Student: The target is a Toprim domain-containing protein from a Nitrososphaerota archaeon, possibly one domain of it: MQVEDRKTSERKFAEFAEFLKEFVTELNRLGADGWVVLVEGARDVSAMRDVGYKGRIVSIAAAKGSESRLANSKTVVIMTDLDREGRRLAARYAKALTHRGLAVSLDQRRRLLAASRGVFRHIENLKRFSYLMADVEI

The starting binder is a nanobody: QLQLVESGGGLVQAGGSLRLSCTASGSHIIMGWFRQGPGKEREFVAVILVGTGITYYVDSVKGRFTISRDNAKNTLYLQMNSLKSEDTAVYYCAANTESWLPLDYWGKGTRVTVSS

The predicted pose of the binder on its target:
């Protein structure tokens, strides 16, 4: 356990706030270009909507038994949780989707993991920062 | 124990001004203002980083509202100018006590009504 001074904590908050705005802007641009975001569950979908992602999004939990929900998609952003299990799922789905001829991006997950700085590990936790995005319009 | 007490709400004509105050009993890293209009979800208004004074505002209030803090009095302010009917809401002071984690402590709110 480390004691963190106020200036360091404020810098991290400011950096994450700026990152999150740019991150969601990038995701919405990808969504407009036909990319689909893949998350683990319904709470992750809700959190992504809360921070202002407006594109297509599919949860692994909702896609049971069929991949028809990704039908007609050529490009997928994998956004599984930022913990060890989420990394394992990301690798598994990246391999499976690539074998099916889809283009897969793990860059966005990697960037979010770096920006989180170990403070949160679940995509659903993004909803706790949604107040920073309230006025992101498109 | 952290306690946040808002004051300064009231009835004001469109185009008018109000200043909200929030007195705090604890030490904070981040303080802010949120609001909840009739039948709406609570929404972000402004936040200030206590140590550096850096501020963030929702776009709809930029240029009209100013968040500030008096460190000696441990008091947060929201100066609201050029008020519109859309600004009608209960305004809440919020703060955190941990690092940069989400705001965890809230006041009871102060009502602002903007009449046309």
């Amino acid at each position: 356990m480390q004691v963190e001074d106020r200036k360091t904590s404020e810098r991290k908050f400011a950096e994450f706030a700026e990152f999150l705005k740019e991150f969601v802007t990038e995701l919405n641009r990808l969504g407009a270009d036909g990319w689909v975001v893949l998350v683990e569950g319904a709470r992750d979908v809700s959190a992504m909507r809360d921070v202002g992602y407006k594109g297509r999004i599919v949860s692994i939990a909702a896609a049971k038994g069929s991949e028809s929900r990704l039908a007609n998609s050529k490009t997928v952003v994998i956004m599984t949780d930022l913990d060890r299990e989420g990394r394992r799922l990301a690798a598994r789905y990246a391999k499976a989707l690539t074998h099916r001829g889809l283009a897969v991006s793990l860059d966005q997950r990697r960037r979010l993991l770096a920006a989180s700085r170990g403070v949160f590990r679940h995509i659903e936790n993004l909803k706790r920062f949604s107040y920073l995005m309230a006025d992101v319009e498109i | 124990q952290l306690q946040l007490v808002e004051s300064g709400g009231g009835l004001v004509q469109a185009g008018g001004s109000l200043r909200l105050s929030c007195t705090a009993s604890g030490s904070h890293i981040i303080m802010g203002w949120f609001r909840q209009g009739p039948g709406k979800e609570r929404e972000f208004v402004a936040v200030i980083l206590v140590g550096t004074g850096i501020t963030y505002y929702v776009d709809s209030v930029k240029g009209r509202f100013t968040i500030s803090r008096d460190n000696a009095k441990n008091t947060l302010y929201l100066q609201m100018n050029s008020l519109k009917s859309e600004d009608t809401a209960v305004y809440y002071c919020a703060a955190n006590t941990e690092s940069w984690l989400p705001l965890d402590y809230w006041g009871k709110g102060t009502r602002v009504t903007v009449s046309s």

Where does it sit?

Tutor: On a mostly helical surface formed by the target's Arg6 to Lys21 stretch, together with Val119 and residues from Arg128 to Asp135. Target Glu10 hydrogen-bonds to binder residues 50 to 52, while target Phe13 and Tyr131 meet hydrophobic side chains. Numbering is sequential along each chain and follows no antibody scheme. All structures and binding effects here come from a computer model and its score, not from measurement.

Student: The first round swaps two binder residues, L49N and G51L. What happens?

Tutor: Leu49 rests against target Glu10 and Phe13, and the Gly51 backbone hydrogen-bonds to that glutamate. The pair is inferior by the score, so the start remains our template, the best design so far. The model cannot place the variant confidently. Lost hydrophobic contact or crowding at position 51 could be responsible.

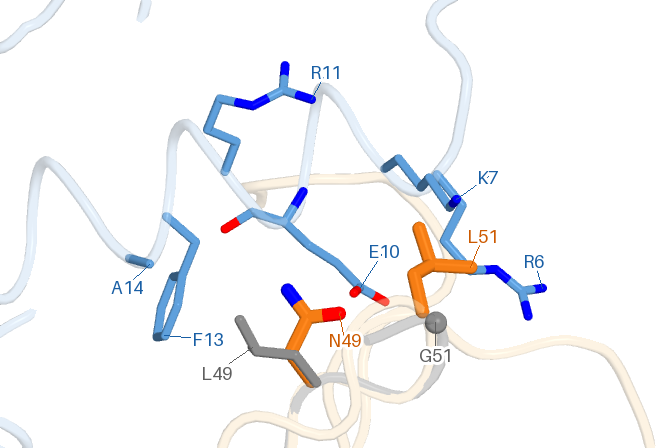
L49N and G51L laid onto the earlier pose, with old side chains gray, new ones orange and target residues, including Glu10 and Phe13, blue. These views use one predicted model apiece and draw its polar contacts as dashes; only those that persist from model to model count as bonds in the text.

Student: What about L49K alone?

Tutor: Replacing the leucine that lies on target Glu10 and Phe13 is expected to reduce affinity. No reliable pose emerges. Lysine might seem a natural partner for glutamate, but covering the phenylalanine ring probably matters more here.

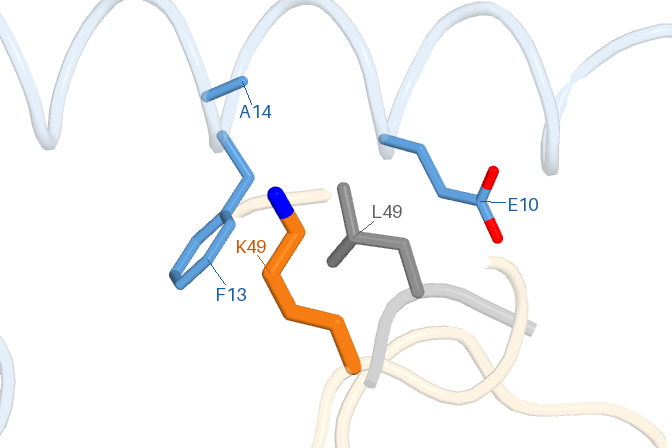
L49K beside target Glu10, Phe13 and Ala14.

Student: And Y56R?

Tutor: Binder Tyr56 only grazes target Phe13 and Ala14. The swap is computed to be about neutral, and the template stays. Arginine forms a salt bridge with target Asp135 but also approaches the positive Lys21, so attraction and repulsion may cancel.

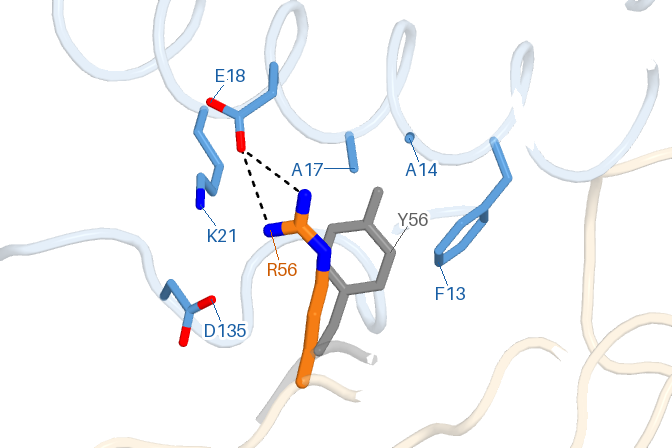
Y56R with target Phe13, Ala14, Lys21 and Asp135.

Student: How do I30V and L49H fare together?

Tutor: Both old residues contact target Phe13, and Leu49 also meets Glu10. The combination is computed to be unfavorable, with no dependable pose. Every replacement of Leu49 so far is more polar, which suggests a need for hydrophobic contact, though the shorter Val30 may contribute.

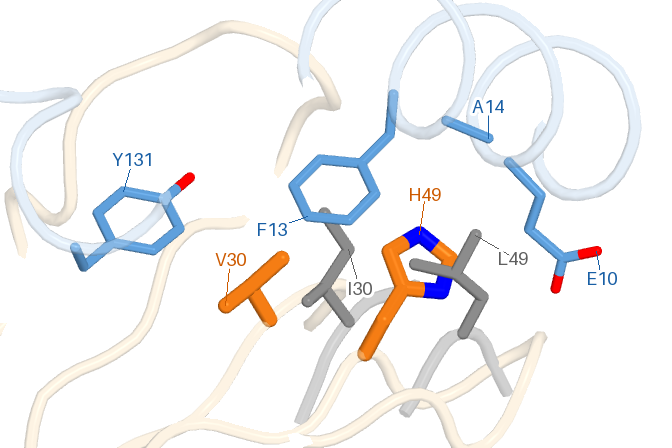
I30V and L49H near target Glu10, Phe13 and Tyr131.

Student: What does L101S do?

Tutor: Binder Leu101 lies against target Val119. The variant is far superior by the score and becomes the template. Ser101 has no lasting target contact. Elsewhere, binder Thr52 gains packing with target Lys7 and Glu10, and binder Tyr56 with Leu132. Binder Ile29, Trp100 and Pro102 lose packing with target Ser9, Ser116 and Phe129, respectively. Perhaps removing the leucine lets the nanobody settle differently, since the local contacts do not explain the gain.

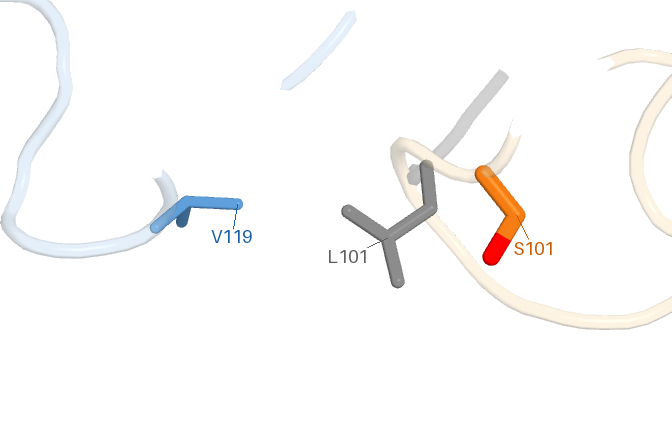
L101S beside target Val119.

Student: On that template, what comes of H28T with T52S?

Tutor: Binder His28 brushes target Arg6. Thr52 packs against target Lys7 and Glu10, and hydrogen-bonds to the latter through both backbone and side chain. The pair is expected to reduce affinity and is dropped. Thr28 makes no stable contact, and Ser52 keeps the hydrogen bonds without the packing. Threonine's methyl group may matter, but neither swap is isolated.

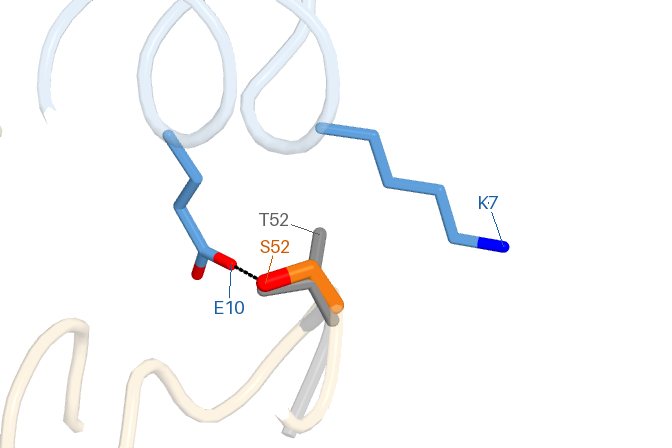
T52S with target Lys7 and Glu10.

Student: What about Y56V?

Tutor: Binder Tyr56 now leans on target Leu132. Valine is inferior by the score, so tyrosine stays. The new side chain only skims target Lys21 and is probably too short to reach the leucine.

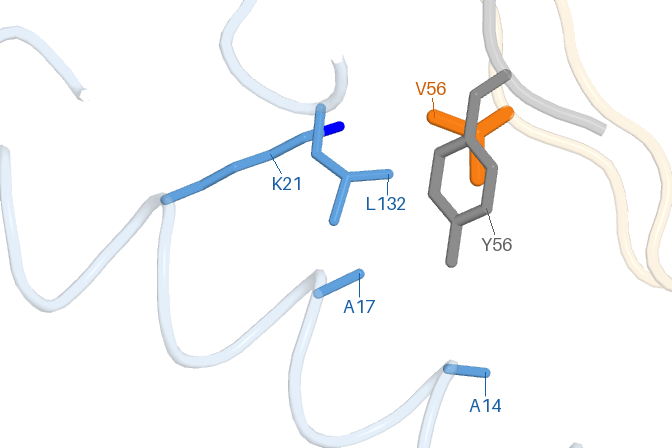
Y56V among target Ala14, Ala17, Lys21 and Leu132.

Student: And V47P?

Tutor: Binder Val47 sits against target Tyr131. This swap is computed to be strongly unfavorable, and the model finds no trustworthy pose. Proline lacks a backbone amide hydrogen and restricts the chain, so it may distort the strand leading to the residues that hold target Glu10.

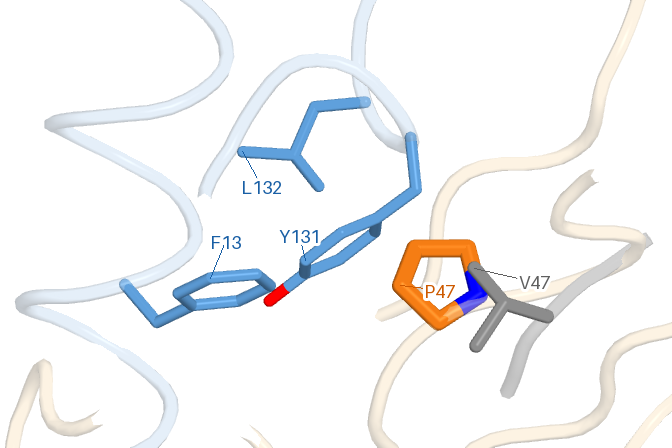
V47P near target Phe13, Tyr131 and Leu132.

Student: How does the round with I29R and I30N go?

Tutor: Binder Ile29 lightly touches target Glu10, while Ile30 presses on Phe13. Together the swaps are expected to reduce affinity, leaving the template unchanged. Arg29 lies against target Arg6, bringing like charges together, and Asn30 only grazes Glu10 and Phe13. Repulsion and lost hydrophobic packing are both plausible causes.

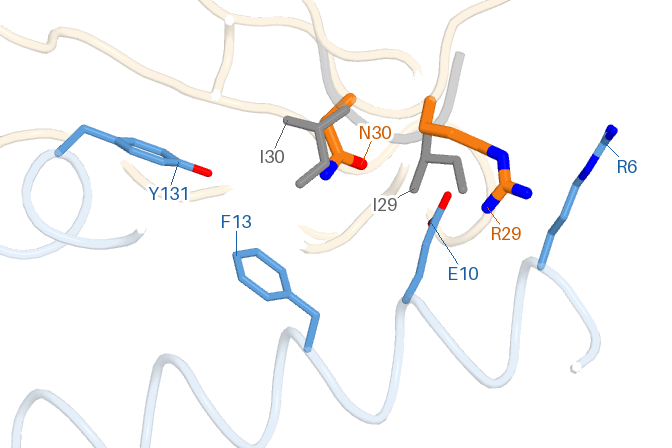
I29R and I30N with target Arg6, Glu10 and Phe13.

Student: What if H28T comes with S99L?

Tutor: Binder His28 and Ser99 make only glancing contact, with target Arg6 and Ser9 respectively. The pair is expected to enhance affinity, and both swaps enter the template. Thr28 still just brushes Arg6, whereas Leu99 nestles against target Ser9, Glu10 and Phe13. That added packing is a likely reason, although leucine is not tested alone.

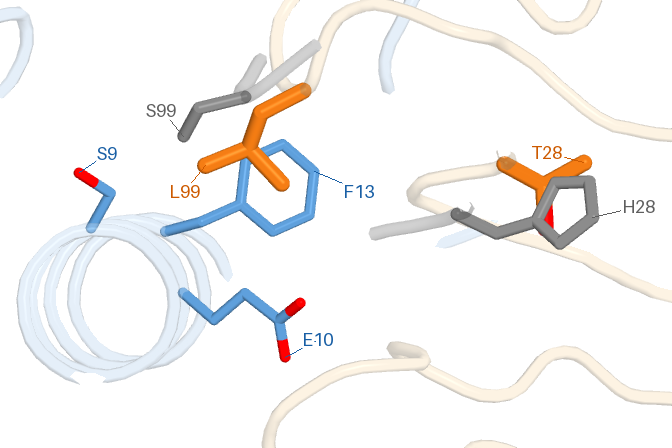
S99L and H28T with target Ser9, Glu10 and Phe13.

Student: What happens with P102L and L103E?

Tutor: Binder Pro102 contacts target Arg128, and Leu103 rests on target Tyr131. By the score, this variant is far inferior to the template. Leu102 still meets Arg128, but Glu103 leaves Tyr131 and hardly reaches the arginine. Binder Asp104 gains a salt bridge to Arg128, while Trp100 loses its backbone hydrogen bond there. The new charge pair apparently cannot repay those losses.

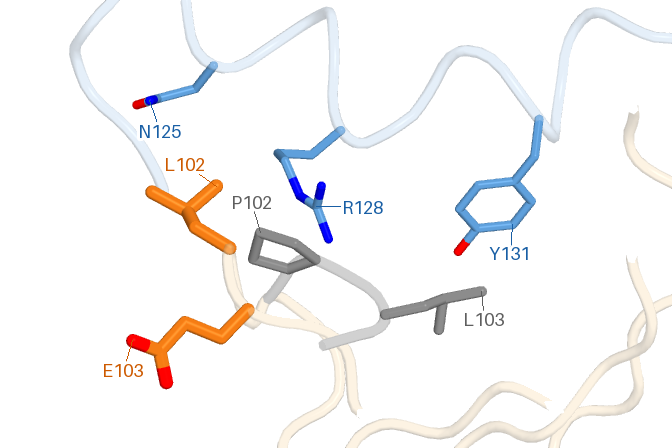
P102L and L103E near target Asn125, Arg128 and Tyr131.

Student: And T52L with W100Q?

Tutor: Binder Thr52 holds target Lys7 and Glu10. Trp100 lies among target Phe13, Phe16, Val119 and Phe129, with a backbone hydrogen bond to Arg128. The pair is computed to be unfavorable. Gln100 retains only the Val119 contact and the backbone bond. Leu52 adds packing with target Arg11 but loses the side-chain hydrogen bond to Glu10. Giving up the aromatic cluster probably hurts, and the lost bond may too.

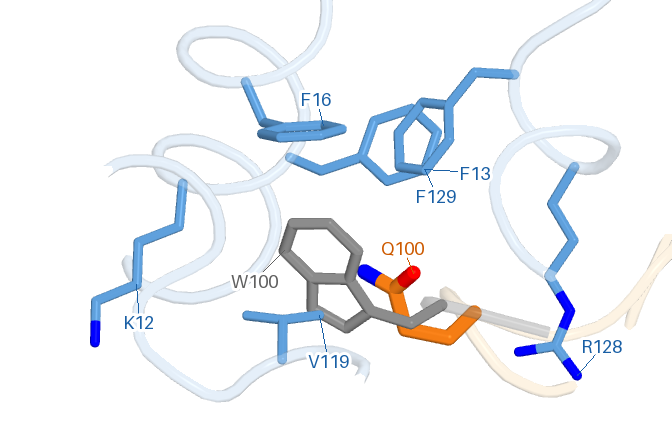
W100Q among target Phe13, Phe16, Val119, Arg128 and Phe129.

Student: What about T52S with P102G?

Tutor: Binder Thr52 meets target Lys7 and Glu10, and Pro102 meets Arg128. The result is about level by the score, so the template keeps both old residues. Ser52 preserves the hydrogen bonds and packing with Glu10, while Gly102 scarcely touches Arg128. Neither the threonine methyl nor the proline ring seems essential here, which cautions against blaming serine alone for its earlier result with H28T.

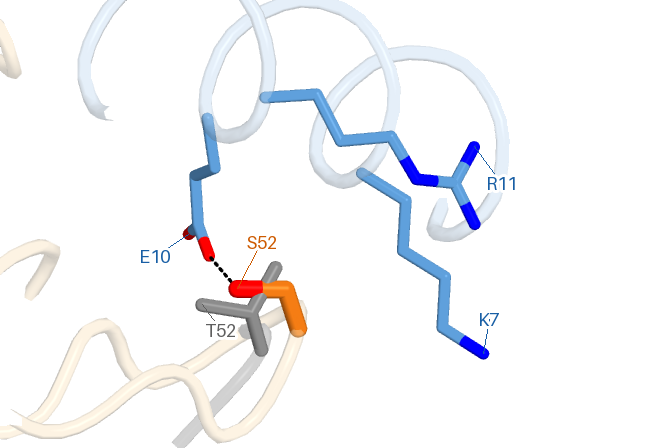
T52S beside target Lys7, Glu10 and Arg11.

Student: How do I29D and L99Y do?

Tutor: Binder Ile29 now lies against target Arg6, and Leu99 against Ser9, Glu10 and Phe13. These swaps are expected to reduce affinity and are not kept. Asp29 has no persistent contact. Tyr99 hydrogen-bonds to Glu10 and packs with it and Phe13, but loses Ser9, and binder Thr52 slips off target Lys7. The larger ring may displace the neighboring loop, though aspartate could share the blame.

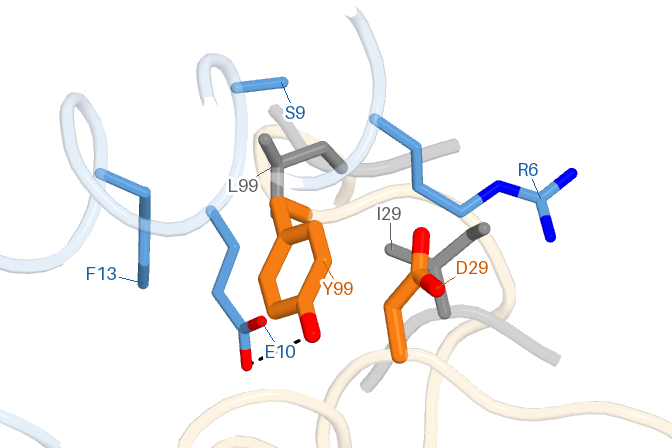
L99Y and I29D with target Arg6, Ser9, Glu10 and Phe13.

Student: And I29L with I30V?

Tutor: The two isoleucines contact target Arg6 and Phe13, respectively. The variant is inferior by the score. Leu29 keeps the Arg6 contact, but Val30 packs against target Tyr131 instead of Phe13. Even a conservative shortening may leave that phenylalanine less well covered.

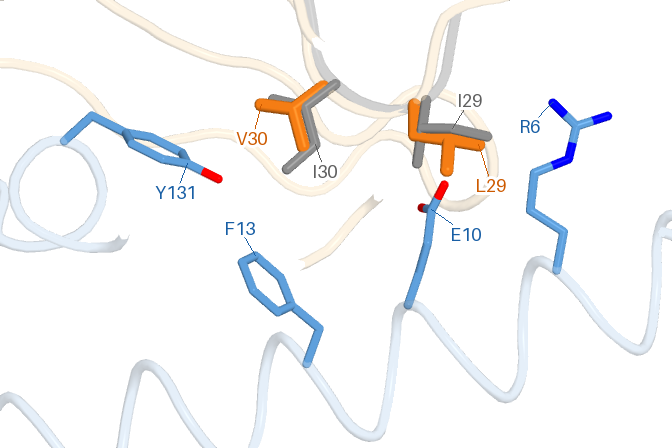
I29L and I30V near target Arg6, Phe13 and Tyr131.

Student: What comes of I29D with G51A?

Tutor: Binder Ile29 rests on target Arg6, and Gly51 offers a backbone hydrogen bond to Glu10. The pair is computed to be favorable and becomes the template. Asp29 only brushes Glu10. Ala51 keeps the bond and adds packing against target Arg6, Lys7 and Glu10, while binder Val50 regains a backbone bond to Glu10. A methyl group plausibly fills a small gap, but the two swaps' contributions cannot be separated.

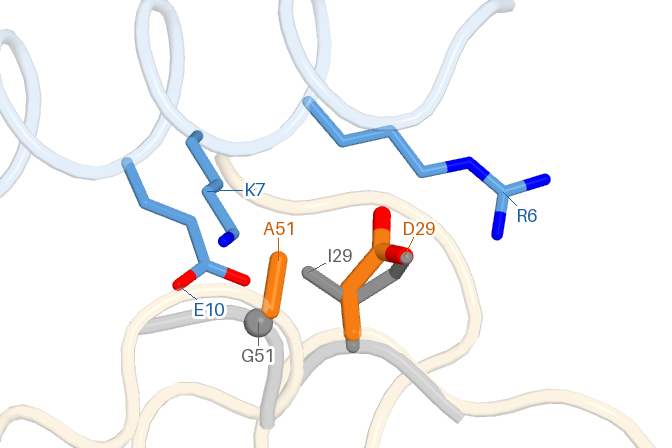
G51A and I29D with target Arg6, Lys7 and Glu10.

Student: What does Y56N do?

Tutor: In this template, binder Tyr56 lies across target Ala17 and Leu132. Asparagine is expected to reduce affinity and is not adopted. It makes only faint contact with Leu132, although binder Thr52 gains packing with target Arg11. As with valine, reach may be the problem, whereas the long arginine could find another partner.

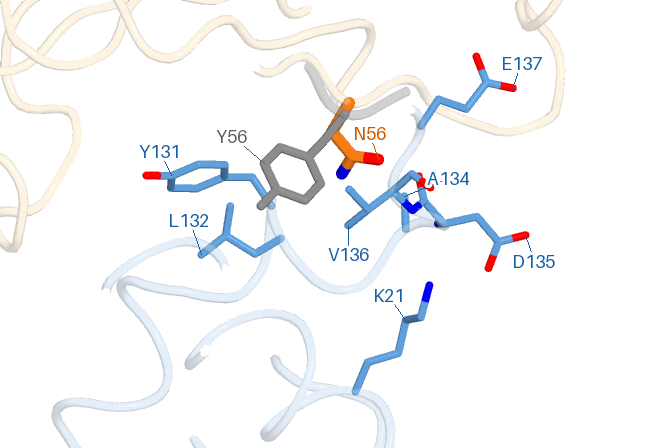
Y56N near target Lys21, Tyr131, Leu132 and Asp135.

Student: Which design ranks best overall?

Tutor: The one carrying H28T, I29D, G51A, S99L and L101S. It is far superior to the start by the score and has a confidently predicted interface: QLQLVESGGGLVQAGGSLRLSCTASGSTDIMGWFRQGPGKEREFVAVILVATGITYYVDSVKGRFTISRDNAKNTLYLQMNSLKSEDTAVYYCAANTELWSPLDYWGKGTRVTVSS

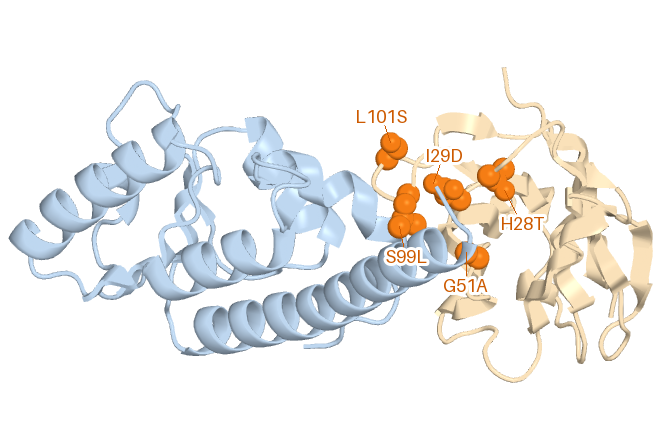
The final complex, with the target pale blue, the binder pale orange and side chains that differ from the start as orange spheres.

Student: So what does this target want from a binder?

Tutor: The predictions favor hydrophobic cover for target Phe13, supplied by binder Ile30, Leu49, Leu99 and Trp100, whose large ring also reaches target Phe16, Val119 and Phe129. They favor backbone hydrogen bonds from binder positions 50 to 52 to target Glu10, with a small alanine at 51 and a hydroxyl at 52. A second patch sets binder Phe34, Phe44, Val47 and Leu103 around target Tyr131, while the long Tyr56 spans target Ala17 and Leu132. At binder position 101, serine is strongly preferred to leucine despite making no steady contact.

The predictions disfavor lysine at binder position 49, proline at 47 and short side chains at 56. With less certainty, because the swaps come in pairs, they also disfavor other polar residues at 49, shortening Ile30, tyrosine at 99, polar replacements for Trp100 or Leu103, and a positive charge beside target Arg6.